Mutating a minibinder against protein cII

The target is protein cII from Pseudomonadota.

Target sequence: MNSPDQIKNNIINWISNGDSIYEYHDNDVIIDELCFLERKNRADLVYANGKLTAFEIKSKADSLARWESQCSAYLKVFDAVWLCCHNKHALKSIEVTPKEVGIIIVDDTKSGLAILRDAKINKNIDSYYLSDLLWRIELDELCLENNLKVIKKEKIKEVRTRISNELPIEIIRQKVLQKLKLRYESLSHSSN

Starting 64-residue minibinder: SEAEKKDRENEIAKVFRRLMPQAKNDEKSKKLILDILRDAAENNPEYREFLKEMLEFFEKILEE

Folding the sequences together gives this model.
């Protein structure tokens, strides 16, 4: 039976075991259930290396009815997006998934995965929502490192807006990658 | 529409054709790709005849 957890484990193995397009390094992190878009959304799986890659998991029991909306949300934040789904969704996934989003199929036999198409690099990331992946103290730190003022009375959305307007997206991305690797490497080691 | 269905069939065919080199060089990949086609034919009545024809075609080619 292909549960969401089984599909997730297959993807983790695909990323880390040399079978994918990704060159996995010891300092990379794989993050389970990462909140984004001001906690309105939760990514099933995120791979953080030099880029942020999100994976949406659709098991046999799941529907693709909401996938287009979910996909639009992912594309605001992540450098690459994959749909990872059970065989039954193969043809519908081709129909409803934007061309820049990758598609991985997992069957019942645990024999591996089929890559129906590769994810392309997303160049339309929203700096505000990328900065949402940082905690307030990390946003303040980013400001100091880039000669921007720390304004204590600003609310967090105001800080995100200012940073997104004043810093290049690459600076924001590098800070996000740094902090996610630190945060999840430590937390992943200590949790079940 | 019939034109939209034909466009969809062409897109599906393009996806599976790109998997052919992997299927020819790896028995595990061959099995997986054929299983995906069989499952797709069972679960997508609108495309069932098209997918069965494509499955038969790929099975014949992959016997080489």
């Amino acid at each position: 039976m292909n549960s969401p957890d089984q599909i997730k484990n297959n993807i983790i193995n695909w990323i880390s075991n040399g079978d994918s397009i990704y060159e996995y390094h010891d300092n990379d992190v794989i993050i389970d259930e990462l909140c984004f878009l001001e906690r309105k959304n939760r990514a099933d799986l995120v791979y953080a290396n030099g880029k942020l890659t999100a994976f949406e998991i659709k098991s046999k029991a799941d529907s693709l009815a909401r996938w287009e909306s979910q996909c639009s949300a992912y594309l605001k934040v992540f450098d690459a997006v994959w749909l990872c789904c059970h065989n039954k969704h193969a043809l519908k996934s081709i129909e409803v998934t934007p061309k820049e989003v990758g598609i991985i199929i997992v069957d019942d036999t645990k024999s591996g995965l089929a890559i129906l198409r590769d994810a392309k690099i997303n160049k339309n990331i929203d700096s505000y929502y990328l900065s949402d992946l940082l905690w307030r103290i990390e946003l303040d730190e980013l400001c100091l490192e880039n000669n921007l003022k720390v304004i204590k009375k600003e609310k967090i959305k105001e800080v995100r807006t200012r940073i997104s307007n004043e810093l290049p997206i690459e600076i924001i991305r590098q800070k996000v990658l740094q902090k996610l690797k630190l945060r999840y490497e430590s937390l992943s080691h200590s949790s079940n | 529409s019939e034109a939209e269905k034909k466009d969809r069939e062409n897109e599906i065919a393009k996806v599976f054709r790109r998997l052919m080199p992997q299927a020819k060089n790896d028995e595990k990949s061959k099995k997986l790709i054929l299983d995906i086609l069989r499952d797709a034919a069972e679960n997508n009545p609108e495309y069932r005849e098209f997918l069965k024809e494509m499955l038969e075609f790929f099975e014949k080619i992959l016997e080489e």

All structures and binding changes here are computed predictions, not measurements.

1. The first candidate was Asn44His, at a binder loop residue that rested against the target's Leu91. Honestly, the mutant looked like a wash for predicted binding. Histidine kept the same contact, apparently adding little, and the starting sequence remained the working design.

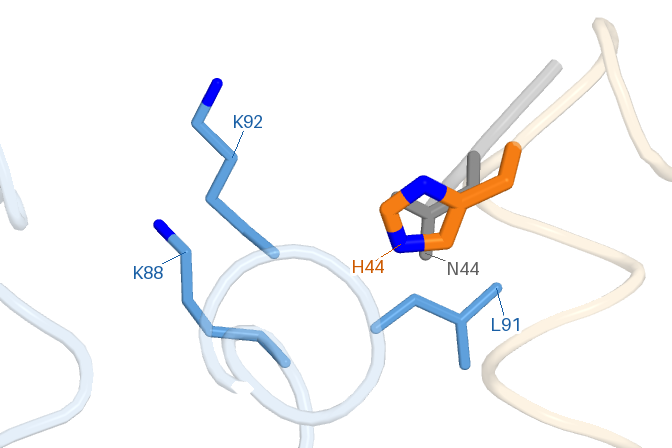
Asn44His near the target's Lys88, Leu91 and Lys92, with the old side chain gray, the new one orange and target residues blue. Here and below, any dashes link polar atoms that lie close in one sampled model; the text follows the consensus of the predictions, so the two can differ.

2. Val15Thr changed a helix 1 residue touching the target's Ile94 and Leu116. With this mutation, binding was likely to be comparable. Threonine reached both residues, probably because it shares valine's branched shape, but was not carried forward.

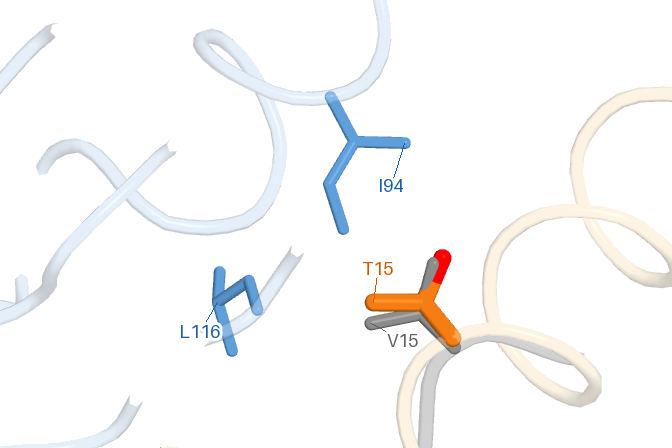
Val15Thr with the target's Ile94 and Leu116.

3. Arg8Phe replaced a helix 1 arginine that lay against the target's Glu95. The predicted binding verdict: improved. Phenylalanine kept that contact and added the target's Leu91 and Ile94, while the binder's Glu11 gained a salt bridge to the target's Arg117. The ring plausibly covered hydrophobic surface that arginine had missed. This became the working design.

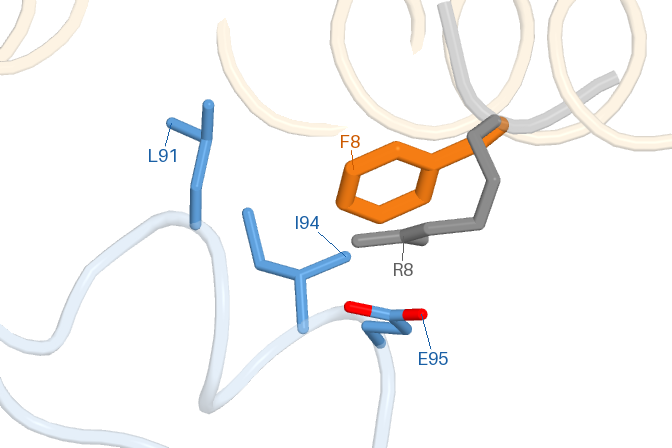
Arg8Phe with the target's Leu91, Ile94 and Glu95.

4. Glu11Ala removed the helix 1 glutamate that touched the target's Ile94 and paired with its Arg117. The computed call on binding was unfavorable. Alanine made no lasting contact, presumably being too short for the packing and lacking the charge for the salt bridge. Glu11 stayed.

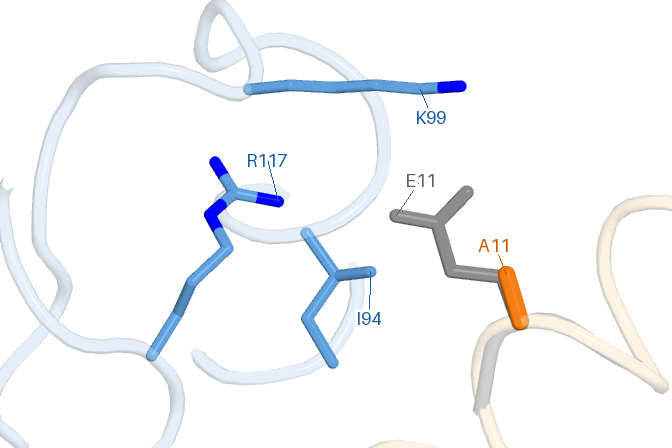
Glu11Ala with the target's Ile94, Lys99 and Arg117.

5. Gln22Glu came with Ile36Leu. Gln22, in helix 1, had hydrogen-bonded to the target's Leu113 backbone, and Ile36, in helix 2, had touched its Ile105. The pair hurt predicted binding. Leu36 reached the target's Asn87 and Ile105, but Glu22 lost steady contact and the binder's Leu19 left the target's Leu116. Either mutation could have been responsible, and neither was kept.

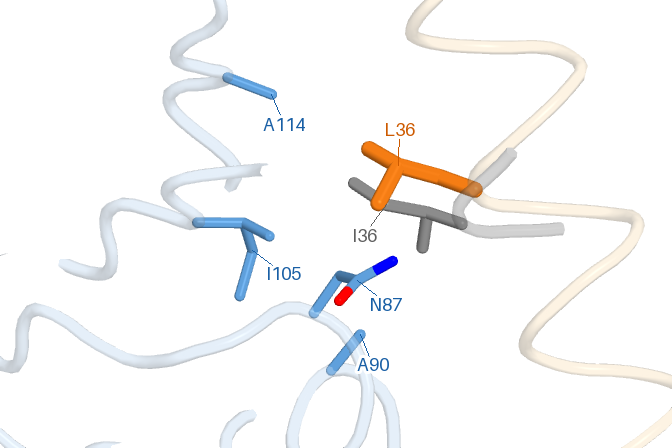
Ile36Leu with the target's Asn87, Ala90, Ile105 and Ala114.

6. Ser29Phe and Leu32Glu both fell in helix 2. Ser29 had grazed the target's Leu113, while Leu32 sat against its Asp107, Gly112, Leu113 and Ala114. Honestly, this looked like a big step backward in the prediction. No reliable pose emerged, so the new contacts were unknown. A carboxylate beside the target's Asp107 or crowding by the ring could explain it. Both were dropped.

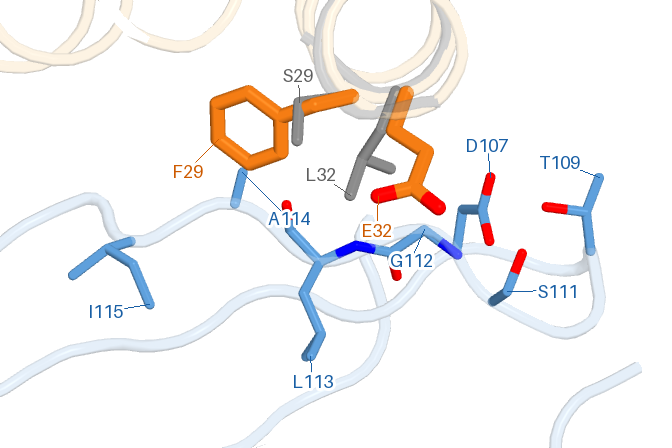
Leu32Glu and Ser29Phe laid onto the earlier design's pose, near the target's Asp107, Leu113 and Ala114.

7. Leu19Lys was paired with Lys28Arg. Leu19, in helix 1, had contacted the target's Leu116, and Lys28, in helix 2, had brushed its Gly112. With both made, binding was likely to be much poorer. Lys19 shifted to the target's Ile115, bonding to its backbone, and Arg28 only skimmed its Ser111 and Gly112. The binder's Phe16 reached the target's Leu116, but Gln22 lost its backbone bond. A long, charged residue may have suited this nonpolar spot badly, though that was not isolated. The working design stood.

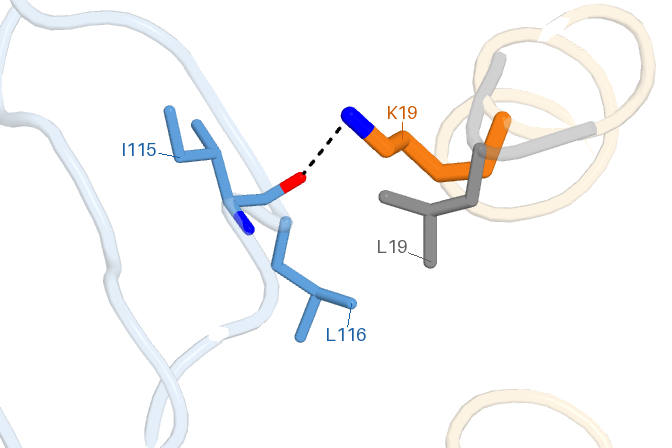
Leu19Lys with the target's Ile115 and Leu116.

8. Phe8Asn and Asn44Phe altered the binder's ring over the target's Leu91, Ile94 and Glu95, and its loop contact with Leu91. The modelled binding verdict: steady. Asn8 lost steady contact, while Phe44 still touched the target's Leu91. The binder's Ile12, Gln22 and Asp39 lost interactions, but its Asp7 and Glu11 picked up the target's Lys99, and its Arg18 the target's Ile115. These gains perhaps offset the losses. Neither mutation was adopted.

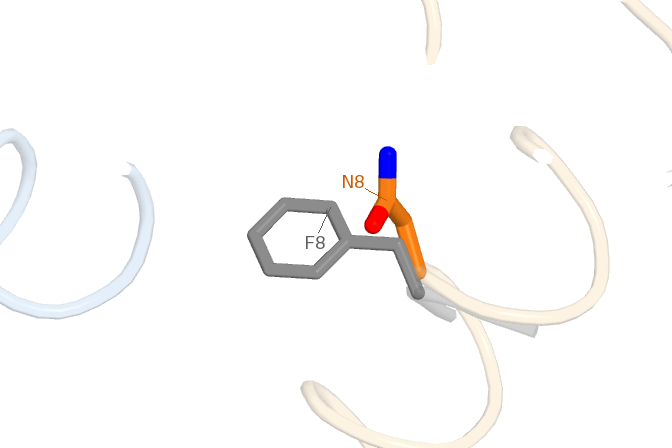
Phe8Asn, with the old binder laid onto the new pose and no target residue close enough to draw.

9. Leu19Ala came with Asp35Lys. Leu19 had leaned on the target's Leu116. Asp35, in helix 2, had no steady contact, though it had started out near the target's Asp107. The computed call on binding was strongly favorable. Ala19 only grazed the target's Ile115, and Lys35 its Asn87 and Asp107. Elsewhere, the binder's Phe16 met the target's Leu116, Ile33 met its Ala114, and Gln22 bonded to its Ile115 backbone. A smaller residue 19 may have let the helices settle closer, and lysine may have eased charge repulsion. The pair entered the working design with their shares of the gain unresolved.

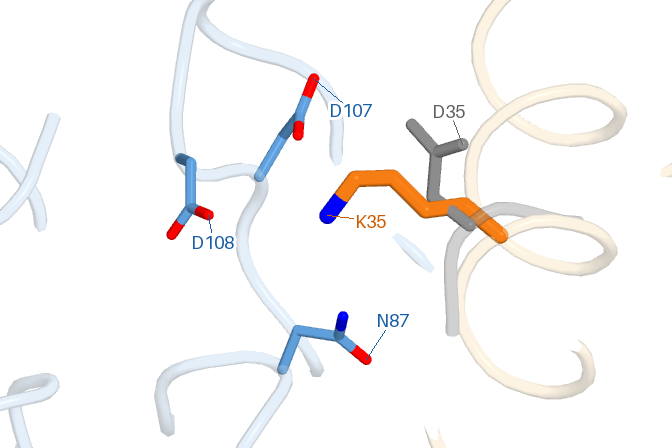
Asp35Lys with the target's Asn87, Asp107 and Asp108.

10. Phe16Ile and Leu32Gln replaced a helix 1 contact with the target's Leu116 and a helix 2 contact with its Asp107, Leu113 and Ala114. The change badly hurt predicted binding, leaving no trustworthy pose. Like glutamate earlier, glutamine may have been too polar for position 32, but losing the ring could also have mattered. Neither was retained.

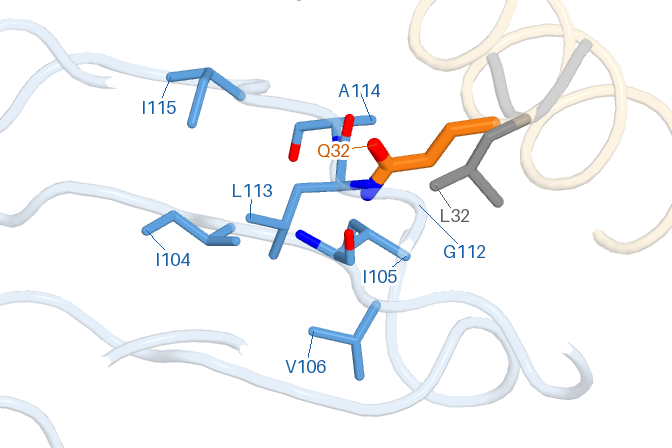
Leu32Gln laid onto the earlier design's pose, near the target's Ile105, Leu113 and Ala114.

11. Phe8Leu accompanied Gln22Leu. Phe8 had covered the target's Leu91, Ile94 and Glu95, and Gln22 had bonded to its Leu113 and Ile115 backbone. Honestly, the modelled mutant looked like a step backward. Of those target residues, Leu8 kept only Glu95, and Leu22 merely lay against Ile115. Modest packing gains nearby apparently could not replace the ring's coverage and the hydrogen bonds, so the pair was discarded.

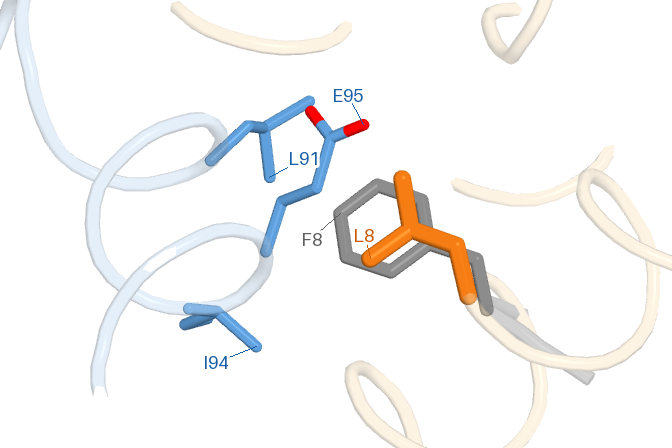
Phe8Leu with the target's Leu91, Ile94 and Glu95.

12. Glu11Ser was combined with Leu32Val. Glu11 had formed salt bridges with the target's Lys99 and Arg117, while Leu32 touched its Asp107, Leu113 and Ala114. With these made, binding was likely to be poorer. Ser11 only brushed the target's Ile94. Val32 kept leucine's partners and added the target's Ile105 and Gly112, though the binder's Gln22 lost one backbone bond. Given Glu11Ala, the missing charge was a reasonable suspect. The working design was unchanged.

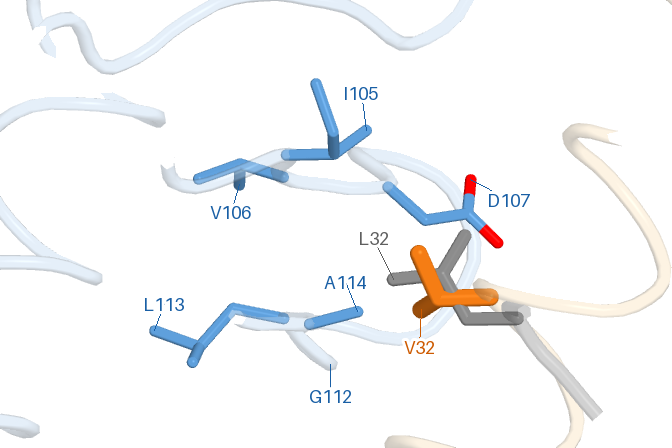
Leu32Val with the target's Ile105, Asp107, Leu113 and Ala114.

13. Gln22Glu was tried alone, replacing the amide bonded to the target's Leu113 and Ile115 backbone. The predicted binding verdict: greatly worsened. Glu22 made only glancing contact with the target's Ile115. The shapes are nearly identical, but charged glutamate cannot donate hydrogen bonds and is costly to bury, which probably explained the loss. Gln22 stayed.

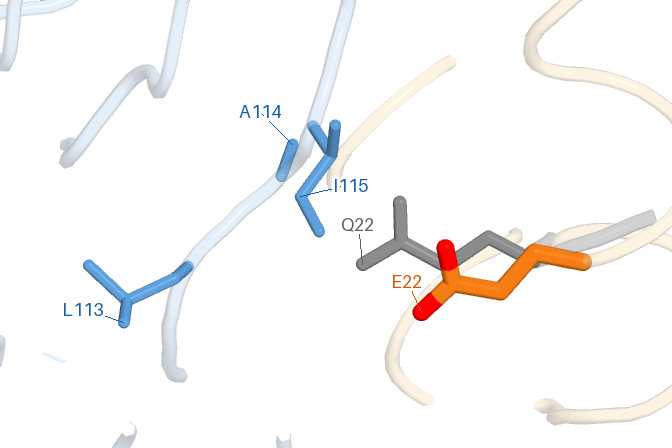
Gln22Glu with the target's Leu113, Ala114 and Ile115.

14. Ile36Asn and Asp39Gln changed neighboring turns of helix 2. Ile36 had touched the target's Asn87 and Ile105, and Asp39 had hydrogen-bonded to that asparagine. The computed call on binding was strongly unfavorable. Yet both new residues kept those partners, and Asn36 added a bond to the target's Asn87 backbone. The contacts did not explain the result, and the pair was set aside.

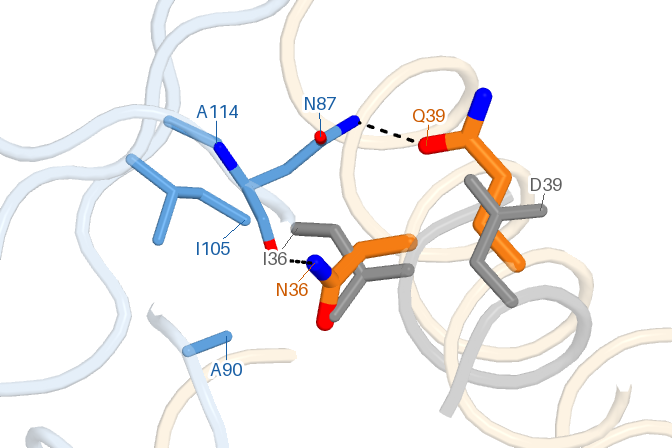
Ile36Asn and Asp39Gln with the target's Asn87, Ala90, Ile105 and Ala114.

15. Gln22Ile came with Lys35Ser. Gln22 had held the target's Leu113 and Ile115 backbone, while Lys35 skimmed its Asn87 and Asp107. The change sharply hurt predicted binding. Ile22 had no steady contact, Ser35 grazed only the target's Asn87, and the binder's Ser29 lost a bond to the target's Leu113 backbone. This fitted a need for an amide at 22, though losing lysine may have contributed. Neither was kept.

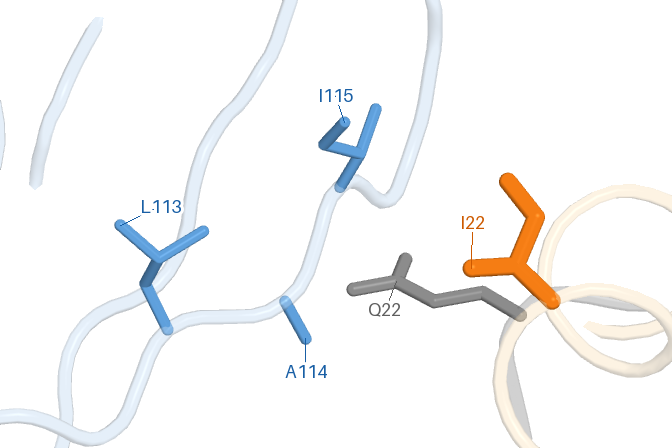
Gln22Ile with the target's Leu113, Ala114 and Ile115.

16. Ile36Thr and Ala40Gly shrank two helix 2 residues, the first touching the target's Asn87 and Ile105, the second its Leu91. Honestly, the mutant looked like an improvement in predicted binding. Thr36 kept both contacts and hydrogen-bonded to the target's Asn87, while Gly40 lost steady contact. The binder's Gln22 traded its backbone bonds for one to the target's Asp118, Ala19 and Ser29 gained packing, and Glu11 let go of the target's Lys99. Unlike leucine or asparagine, threonine preserves isoleucine's beta branch, which may have helped, but glycine's part was not separated. Both were kept.

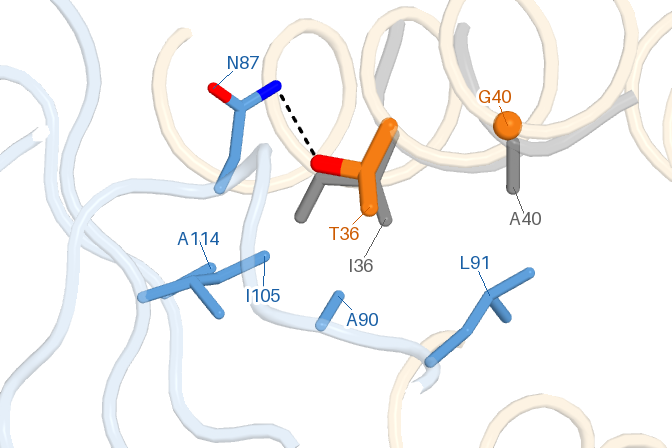
Ile36Thr and Ala40Gly with the target's Asn87, Ala90, Leu91, Ile105 and Ala114.

That candidate was the best overall, carrying Arg8Phe, Leu19Ala, Asp35Lys, Ile36Thr and Ala40Gly. It had a confidently modelled interface and far better predicted binding than the start.

Final sequence: SEAEKKDFENEIAKVFRRAMPQAKNDEKSKKLILKTLRDGAENNPEYREFLKEMLEFFEKILEE

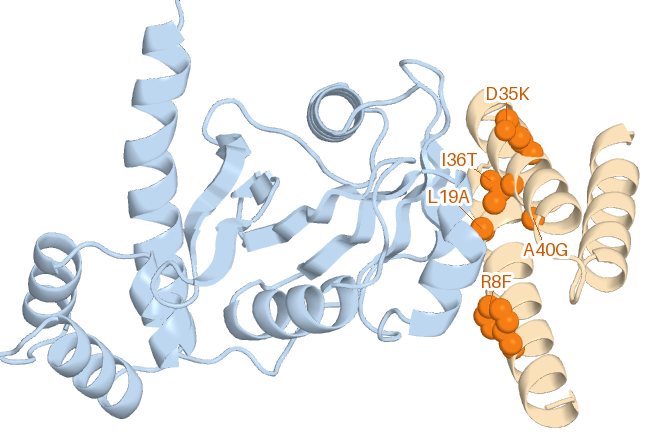
The final complex, with the target pale blue, the binder pale orange and side chains that differ from the start as orange spheres.

For this target, the predictions favor covering its Leu91, Ile94 and Leu116 with nonpolar side chains from helix 1: the binder's Phe8, Ile12, Val15 and Phe16. From helix 2, they favor hydrophobic Leu32 and Ile33 against the target's strands around Ile105 and Ala114. The preferred polar binder residues are Glu11, facing the target's Arg117, a neutral amide at 22, and Thr36 and Asp39, bonding to the target's Asn87. Alanine at 19 with lysine at 35, and threonine at 36 with glycine at 40, are supported only as pairs. Position 44 appears tolerant, and 15 accepts threonine.

The clearest things the predictions advise against are glutamate at 22 and stripping the acid from 11. Polar residues at 32, hydrophobic ones at 22 and lysine at 19 also look risky, although each was tried only alongside another mutation.